The target is a SPOR domain-containing protein: MSTLCFSVGRYVVSPLTRRLDDGAYSASVSIRSGRGQASSDRVLRLIGRFTTADSALSHAAAQGRAWVHGACGA

Starting antibody Fv, with VH and VL each numbered sequentially: VH: QVQLQESGPGLVKPSQTLSLTCSFSGFSLPTSPVGVGWIRQPSGKGLEWLAHIDYEDDKYYNPSLKSRLTISKDTSKNQVSLKITSVTAADTAVYFCAHANALTLAFTYWGQGTLVTVSS VL: DIQMTQSTSSLSASVGDRVTITCRASQSIYDFLNWYQQKPGKAVKLLIYYASYLQSGVPSRFSGSGSGTDYTLTISSLQQEDFATYFCQQSLSTTSTFGQGTKLEIK

Predicted complex (target, then binder):
């Protein structure tokens, strides 16, 4: 599992991947509030299997950014 | 349908403040997950991102310039403004504003640009 | 800060050629990589977003590929109107950066 994190507004998004038994990769993303820890460490487990770690991480990063924009609007 | 247009002073003397306005139509900044960015291009050179303001009024600045930059929006007029203080000849460039999708941060639609020359 | 390098500043080609332009990021950017076309006196045009998605209205001869730190714009059969300067841009960080540009010239 190798991740770089990035900021989206006040959130820090950390894509995550894990190699599965069949050699494919899973994707998840950790989303943490970047300031004042009022609510905000969550991990989204994402649907799908990926052929490379990079594709899993790219998917996770995109889903994390999308979550932040949807959650911030709510 | 989305359109952006830059306006600015054309000529600015050194040490003064450069003020730019982006007027846009075809989207609404407060109600869409979008933002507006400013990019400049000195003659014969590449593109340099300057600043971005998004639908939630979060503001982002090029770190090498941020002490001189101020971005703001006027949602009632569909305008975004940029100020650059203490200008020098190095600030001579074509200035663009551009619409950015919040999910990709790609600059989807660009204005035509406005030339600003800093000269004594 | 994420630096974007386009190692080729200019490239000569003929109509009908297959052309590749490369872009390298100083760290992984998770496919948040966009390609732009600029012609003198014209508004900048988005070609490719998210590494490989074709923007609406862009001809299908343009394609993007790559992952991690290394990304490529391909023009499969160069047309007269494709002679321009091409920029990559990372958009992982809102403090966005562009490559230096690759000018595509007629041979």
């Amino acid at each position: 599992m190798s991740t770089l994190c990035f900021s989206v507004g006040r959130y820090v998004v950390s894509p995550l991947t894990r190699r599965l038994d069949d050699g494919a990769y899973s994707a998840s993303v950790s989303i943490r509030s970047g300031r004042g820890q009022a609510s905000s460490d969550r991990v989204l487990r994402l649907i799908g299997r990926f052929t490379t770690a990079d594709s899993a991480l790219s998917h996770a990063a995109a889903q994390g950014r999308a979550w932040v924009h949807g959650a911030c609007g709510a | 349908q989305v359109q952006l247009q830059e306006s600015g002073p054309g000529l600015v003397k050194p040490s003064q403040t450069l003020s730019l306005t982006c007027s846009f139509s075809g989207f609404s900044l407060p109600t869409s997950p979008v933002g507006v960015g400013w990019i400049r291009q000195p003659s014969g050179k590449g593109l340099e991102w300057l600043a971005h303001i998004d639908y939630e009024d979060d503001k982002y600045y090029n770190p090498s310039l941020k002490s001189r930059l101020t971005i703001s929006k006027d949602t009632s007029k569909n305008q975004v403004s940029l100020k650059i203080t203490s200008v020098t000849a190095a600030d001579t460039a074509v200035y663009f504003c551009a619409h950015a999708n919040a999910l990709t941060l790609a600059f989807t639609y660009w204005g035509q640009g406005t030339l600003v020359t800093v000269s004594s | 800060d994420i630096q974007m390098t386009q190692s080729t500043s200019s490239l000569s080609a003929s109509v009908g050629d297959r052309v590749t332009i490369t872009c390298r990021a100083s760290q992984s950017i998770y496919d948040f990589l966009n390609w732009y076309q600029q012609k003198p006196g014209k508004a900048v045009k988005l070609l490719i977003y998210y590494a490989s998605y074709l923007q609406s209205g862009v001809p299908s001869r343009f394609s993007g590929s790559g992952s991690g730190t290394d990304y490529t714009l391909t023009i499969s059969s160069l047309q007269q109107e494709d002679f321009a300067t091409y920029f990559c841009q990372q958009s992982l960080s809102t403090t966005s950066t562009f490559g230096q540009g690759t000018k595509l010239e007629i041979k």

Every structure and binding effect described here is a computational prediction, not a measurement.

VL T94E, in CDR-L3, is predicted to strengthen binding to the target. The threonine has no lasting contact, whereas the longer glutamate reaches a target loop and hydrogen bonds to the backbone of G9. Elsewhere, VH L103 gains a contact with target A71. Either could contribute to the gain, and this candidate becomes the parent.

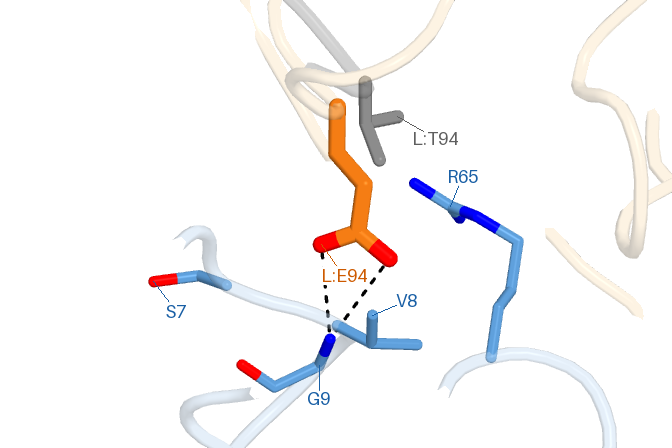
VL T94E, with the old side chain in gray, the new one in orange, and target S7, V8, G9 and R65 in blue. Here and below, any dashes link polar atoms that lie close in one sampled model; only those that persist from model to model count as bonds in the text.

The VL E94L candidate is predicted to bind far less tightly than the parent. Leucine's side chain cannot make the glutamate's hydrogen bond to target G9, and its bulky, forked end may fit poorly beside that loop. The model finds no reliable placement for the complex, so the cause is uncertain. The parent keeps VL E94.

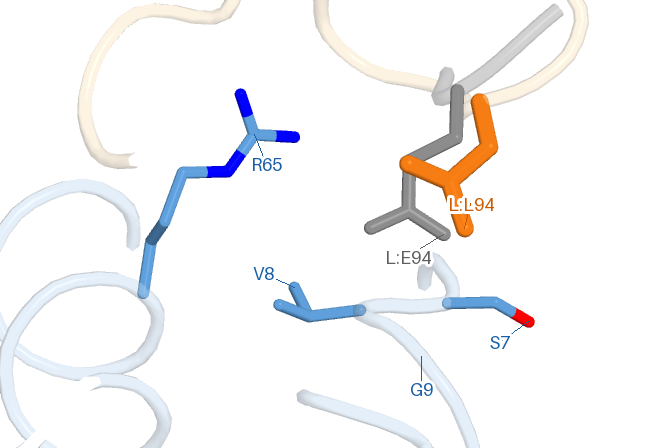
VL E94L beside target S7, V8, G9 and R65.

What VL E94V does to computed binding is leave it about as it is. Valine gives up the hydrogen bond to target G9 and makes no persistent contact in its place. That bond therefore seems dispensable, and its loss alone cannot explain the leucine result. Side-chain shape may matter, but the contacts do not settle this. VL E94 stays.

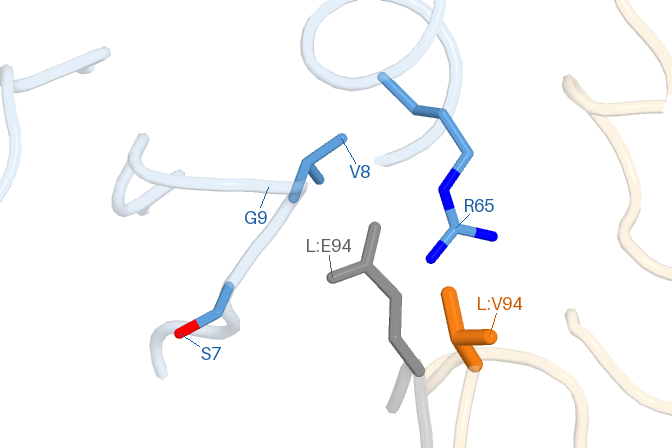
VL E94V with target S7, V8, G9 and R65.

Following VL F32W, in CDR-L1, the modelled complex is far less stable. The parent's phenylalanine lies against A61 and R65 on the target helix, while the tryptophan candidate has no dependable binding geometry. A plausible reading is that the space against the helix is too tight for the larger indole ring. The change is dropped.

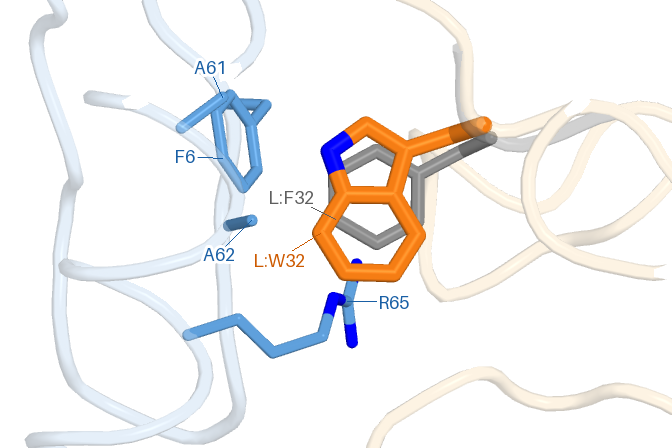
VL F32W laid onto the parent's pose, with target F6, A61, A62 and R65.

Our model suggests that VL F32A greatly hinders recognition of the target. Alanine removes the ring that covers target A61 and R65, and again no trustworthy arrangement of the complex emerges. With both a larger and a much smaller side chain faring badly, the site appears to need a close fit. VL F32 is retained.

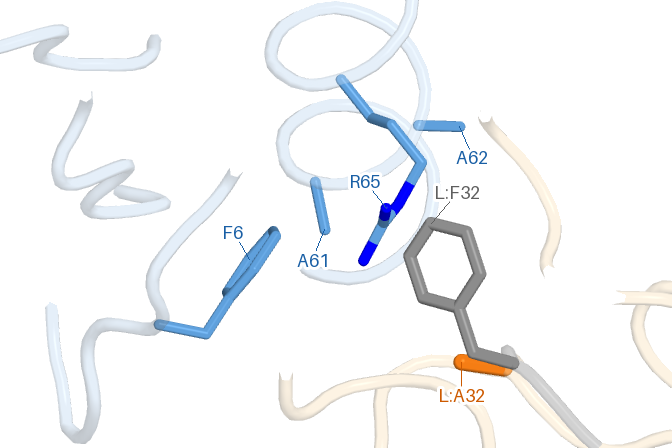
VL F32A superimposed on the parent's pose, with target F6, A61, A62 and R65.

VL Y53K, in CDR-L2, strengthens predicted binding. Neither tyrosine nor lysine touches the target consistently, though VL F32 now also rests against target A62. Exchanging an aromatic ring for a flexible, positively charged side chain might act through longer-range electrostatics or a small shift of neighboring loops, but no direct contact explains the gain. The new parent carries VL T94E and Y53K.

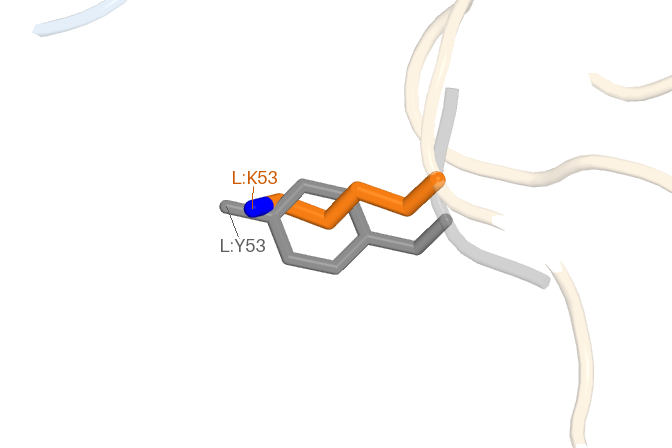
VL Y53K, with no target residue close enough to be drawn.

In the model, the VL Y30V candidate binds less tightly than the parent. This CDR-L1 tyrosine spans target L4, F6, P15, L57, S58 and A61, and hydrogen bonds to the L4 backbone. Valine still touches target L4, L57 and S58 and keeps the main-chain hydrogen bond to S58, but loses the rest. A long aromatic side chain with a polar tip seems better suited to bridging the target's loop, strands and helix.

The contacts of VL Q27 with target L4, VL S67 with target D54 and VL E94 with target V8 also go. New hydrogen bonds from VH Y60, VH A102 and VL Y50, to target G9, H69 and S58 respectively, apparently do not compensate. VL Y30 stays.

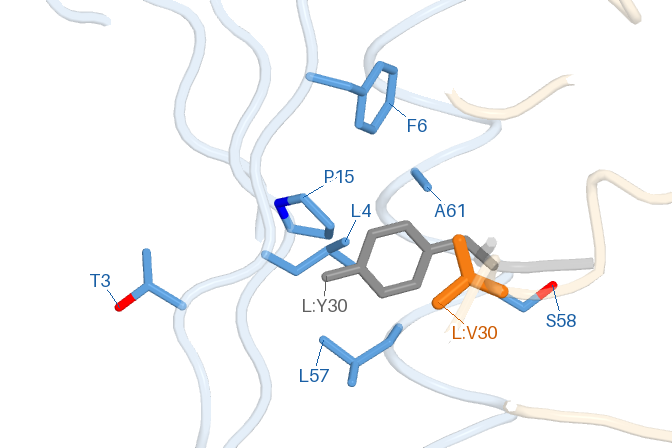
VL Y30V among target T3, L4, F6, P15, L57, S58 and A61.

The predicted effect of VL F32W, now on the parent carrying VL K53, is to weaken binding sharply. Phenylalanine here contacts target A61, A62 and R65, and with tryptophan the complex once more cannot be placed with confidence. The same result in both backgrounds supports the idea that the larger ring does not fit. The parent is unchanged.

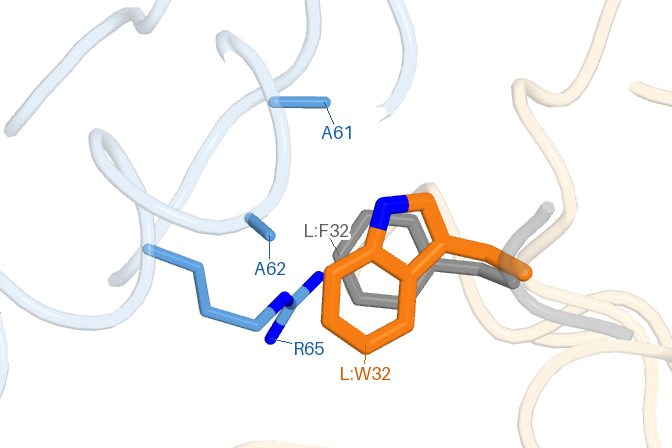
VL F32W beside target A61, A62 and R65.

Following VH Y55N, in CDR-H2, the complex is predicted to be less stable. Tyrosine both lies against target H69 and hydrogen bonds to it. Asparagine is polar too, but is probably too short to reach, and it holds no regular contact. VH L103 also loses target A71, and VL F32 loses target A62, so the effect may extend across the interface. VH Y55 is kept.

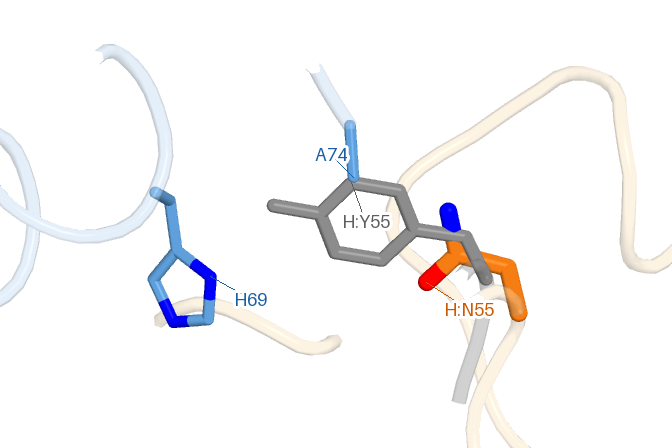
VH Y55N with target H69 and A74.

Our model suggests that VL Y50H, in CDR-L2, hinders recognition of the target. The tyrosine hydrogen bonds to the backbone of target S58 and sits against target A62. Histidine only grazes these residues, and VL F32 loses its own contact with A62. The smaller ring seems to lack the reach that tyrosine and its hydroxyl provide along the helix. The change is not carried forward.

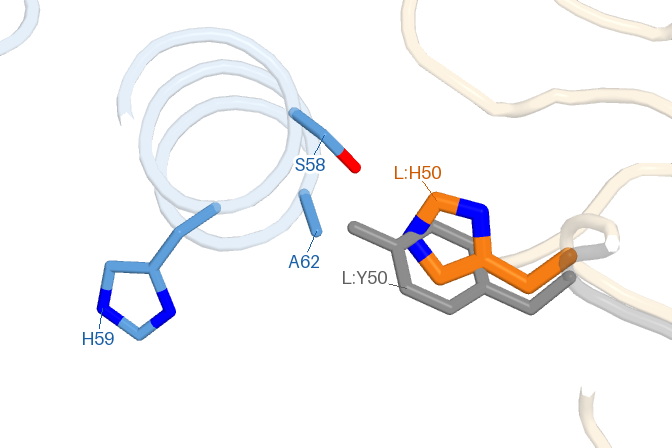
VL Y50H near target S58, H59 and A62.

VL L92D, in CDR-L3, is predicted to weaken binding severely. Leucine makes a nonpolar contact with target F6 while its backbone hydrogen bonds to target R65. The aspartate candidate yields no convincing bound structure. Although an acid might look like a partner for that arginine, the likelier effect is to put a charge where the phenyl ring favors a hydrophobic neighbor. VL L92 remains.

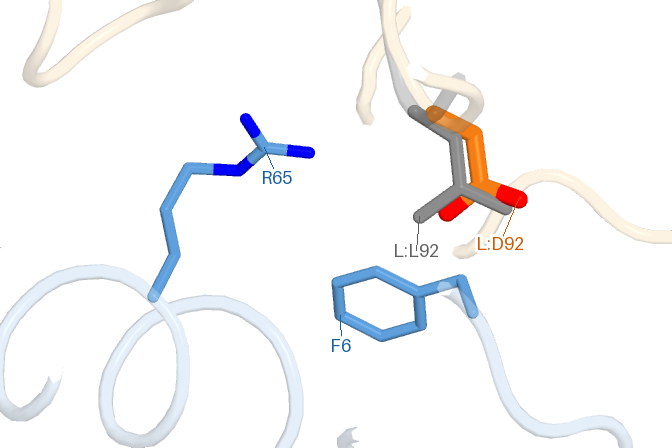
VL L92D laid onto the parent's pose, with target F6 and R65.

The VL S91G candidate is expected to bind more tightly than the parent. In the parent, this CDR-L3 serine only brushes target R65, whereas glycine makes a backbone hydrogen bond to it, as the serine does in the starting design. VH S32 also gains a hydrogen bond to the backbone of target H69. Removing the side chain may let the loop settle more comfortably against the helix. VL S91G joins T94E and Y53K in the parent.

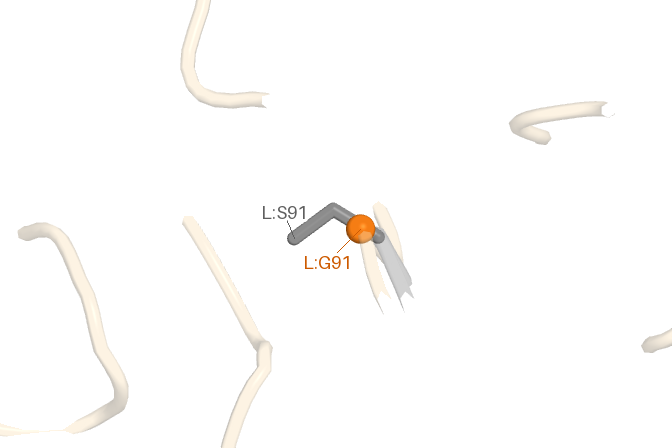
VL S91G, with no target residue near enough to be drawn.

What VL D31N does to predicted binding is leave it essentially as is. Aspartate and asparagine are similar in shape, and both rest against target S58 from this CDR-L1 position. The negative charge thus appears to contribute little. The parent keeps VL D31.

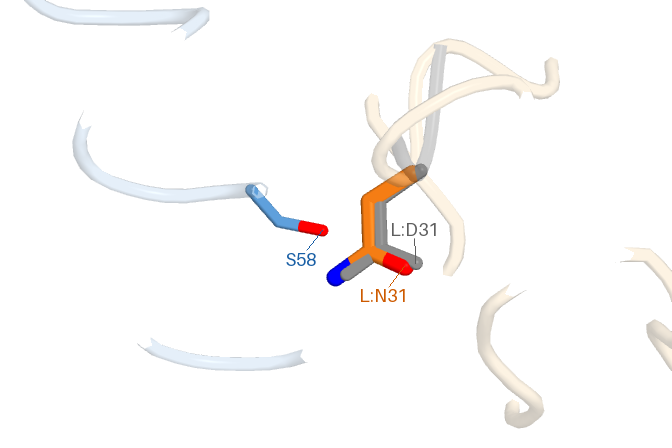
VL D31N next to target S58.

Following VL F32Q, the computed complex is much less stable. The parent's ring sits against target A61 and A62, while glutamine makes only glancing contact with target A62 and R65. VL Y50 also loses its hydrogen bond to the backbone of target S58. A flexible polar amide is probably a poor cover for the small nonpolar patch formed by these alanines. VL F32 stays.

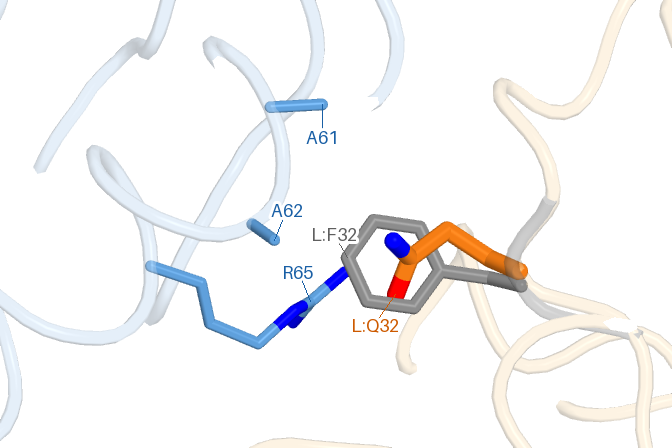
VL F32Q beside target A61, A62 and R65.

Our model suggests that VL D31S has little effect on recognition of the target. Serine replaces the aspartate's packing against target S58 with a hydrogen bond. Meanwhile, VL Y30 stops packing against that residue, and VH S32 loses its bond to the backbone of target H69. The gain and losses may offset each other, or the position may simply tolerate small polar residues, as the asparagine result also suggests. The change is not adopted.

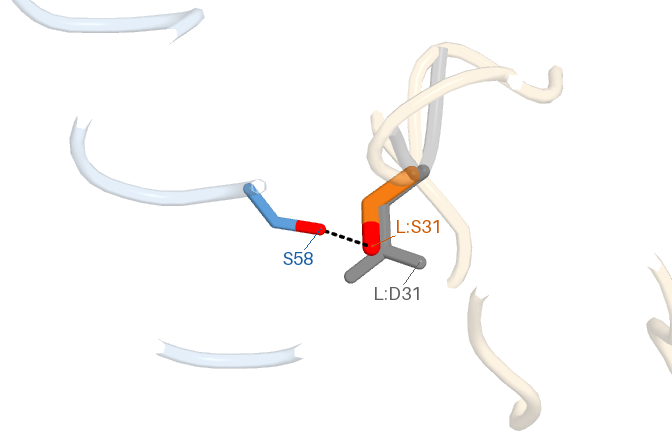
VL D31S next to target S58.

VH A100L, in CDR-H3, leaves predicted binding about unchanged. Neither alanine nor leucine keeps a contact with the target, which may be why the extra bulk is tolerated. VH L103 picks up target R65, while VL E94 loses its contact with target V8 and its hydrogen bond to target G9, again suggesting that these are not essential. VH A100 is retained.

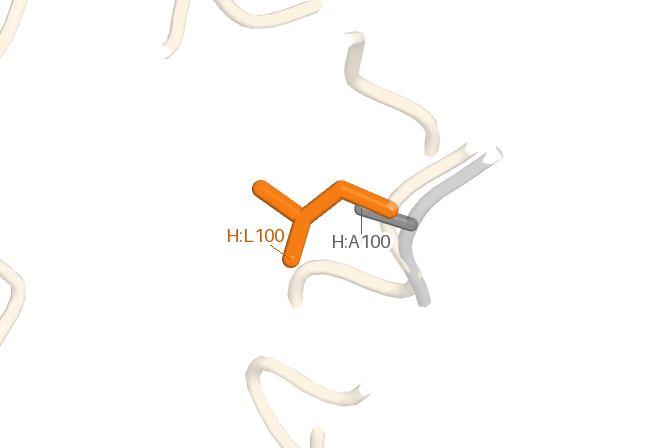
VH A100L, with no target residue close enough to be drawn.

The best design overall carries VL Y53K, S91G and T94E. It is predicted to bind far better than the start, and its interface is modelled with confidence.

Final sequence: VH: QVQLQESGPGLVKPSQTLSLTCSFSGFSLPTSPVGVGWIRQPSGKGLEWLAHIDYEDDKYYNPSLKSRLTISKDTSKNQVSLKITSVTAADTAVYFCAHANALTLAFTYWGQGTLVTVSS VL: DIQMTQSTSSLSASVGDRVTITCRASQSIYDFLNWYQQKPGKAVKLLIYYASKLQSGVPSRFSGSGSGTDYTLTISSLQQEDFATYFCQQGLSETSTFGQGTKLEIK

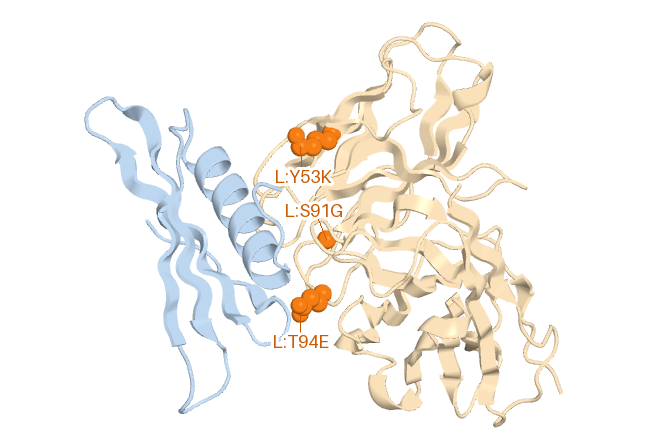
The whole final complex, with the target in pale blue, the binder in pale orange and the side chains that differ from the start as orange spheres.

The predictions favor a binder that lays well-fitted aromatic side chains along the target helix from L57 to H69 and covers the adjoining patch around target L4 and F6. Tyrosine is preferred at VL 30, VL 50 and VH 55, where it combines ring packing with a hydrogen bond. VL 32 favors phenylalanine against target A61 and A62, and VL 92 favors hydrophobic leucine against target F6. Glycine suits VL 91, whose backbone joins that of VL L92 in bonding to target R65. VH L103 and L105 add nonpolar contacts along the helix, though no candidate tests them.

Around this core, lysine is favored over tyrosine at VL 53 despite having no steady contact, glutamate and valine serve about equally at VL 94, small polar residues suit VL 31, and VH 100 accepts alanine or leucine. The predictions argue against shortening the contacting tyrosines, and most strongly against tryptophan, alanine or glutamine at VL 32, aspartate at VL 92 and leucine at VL 94.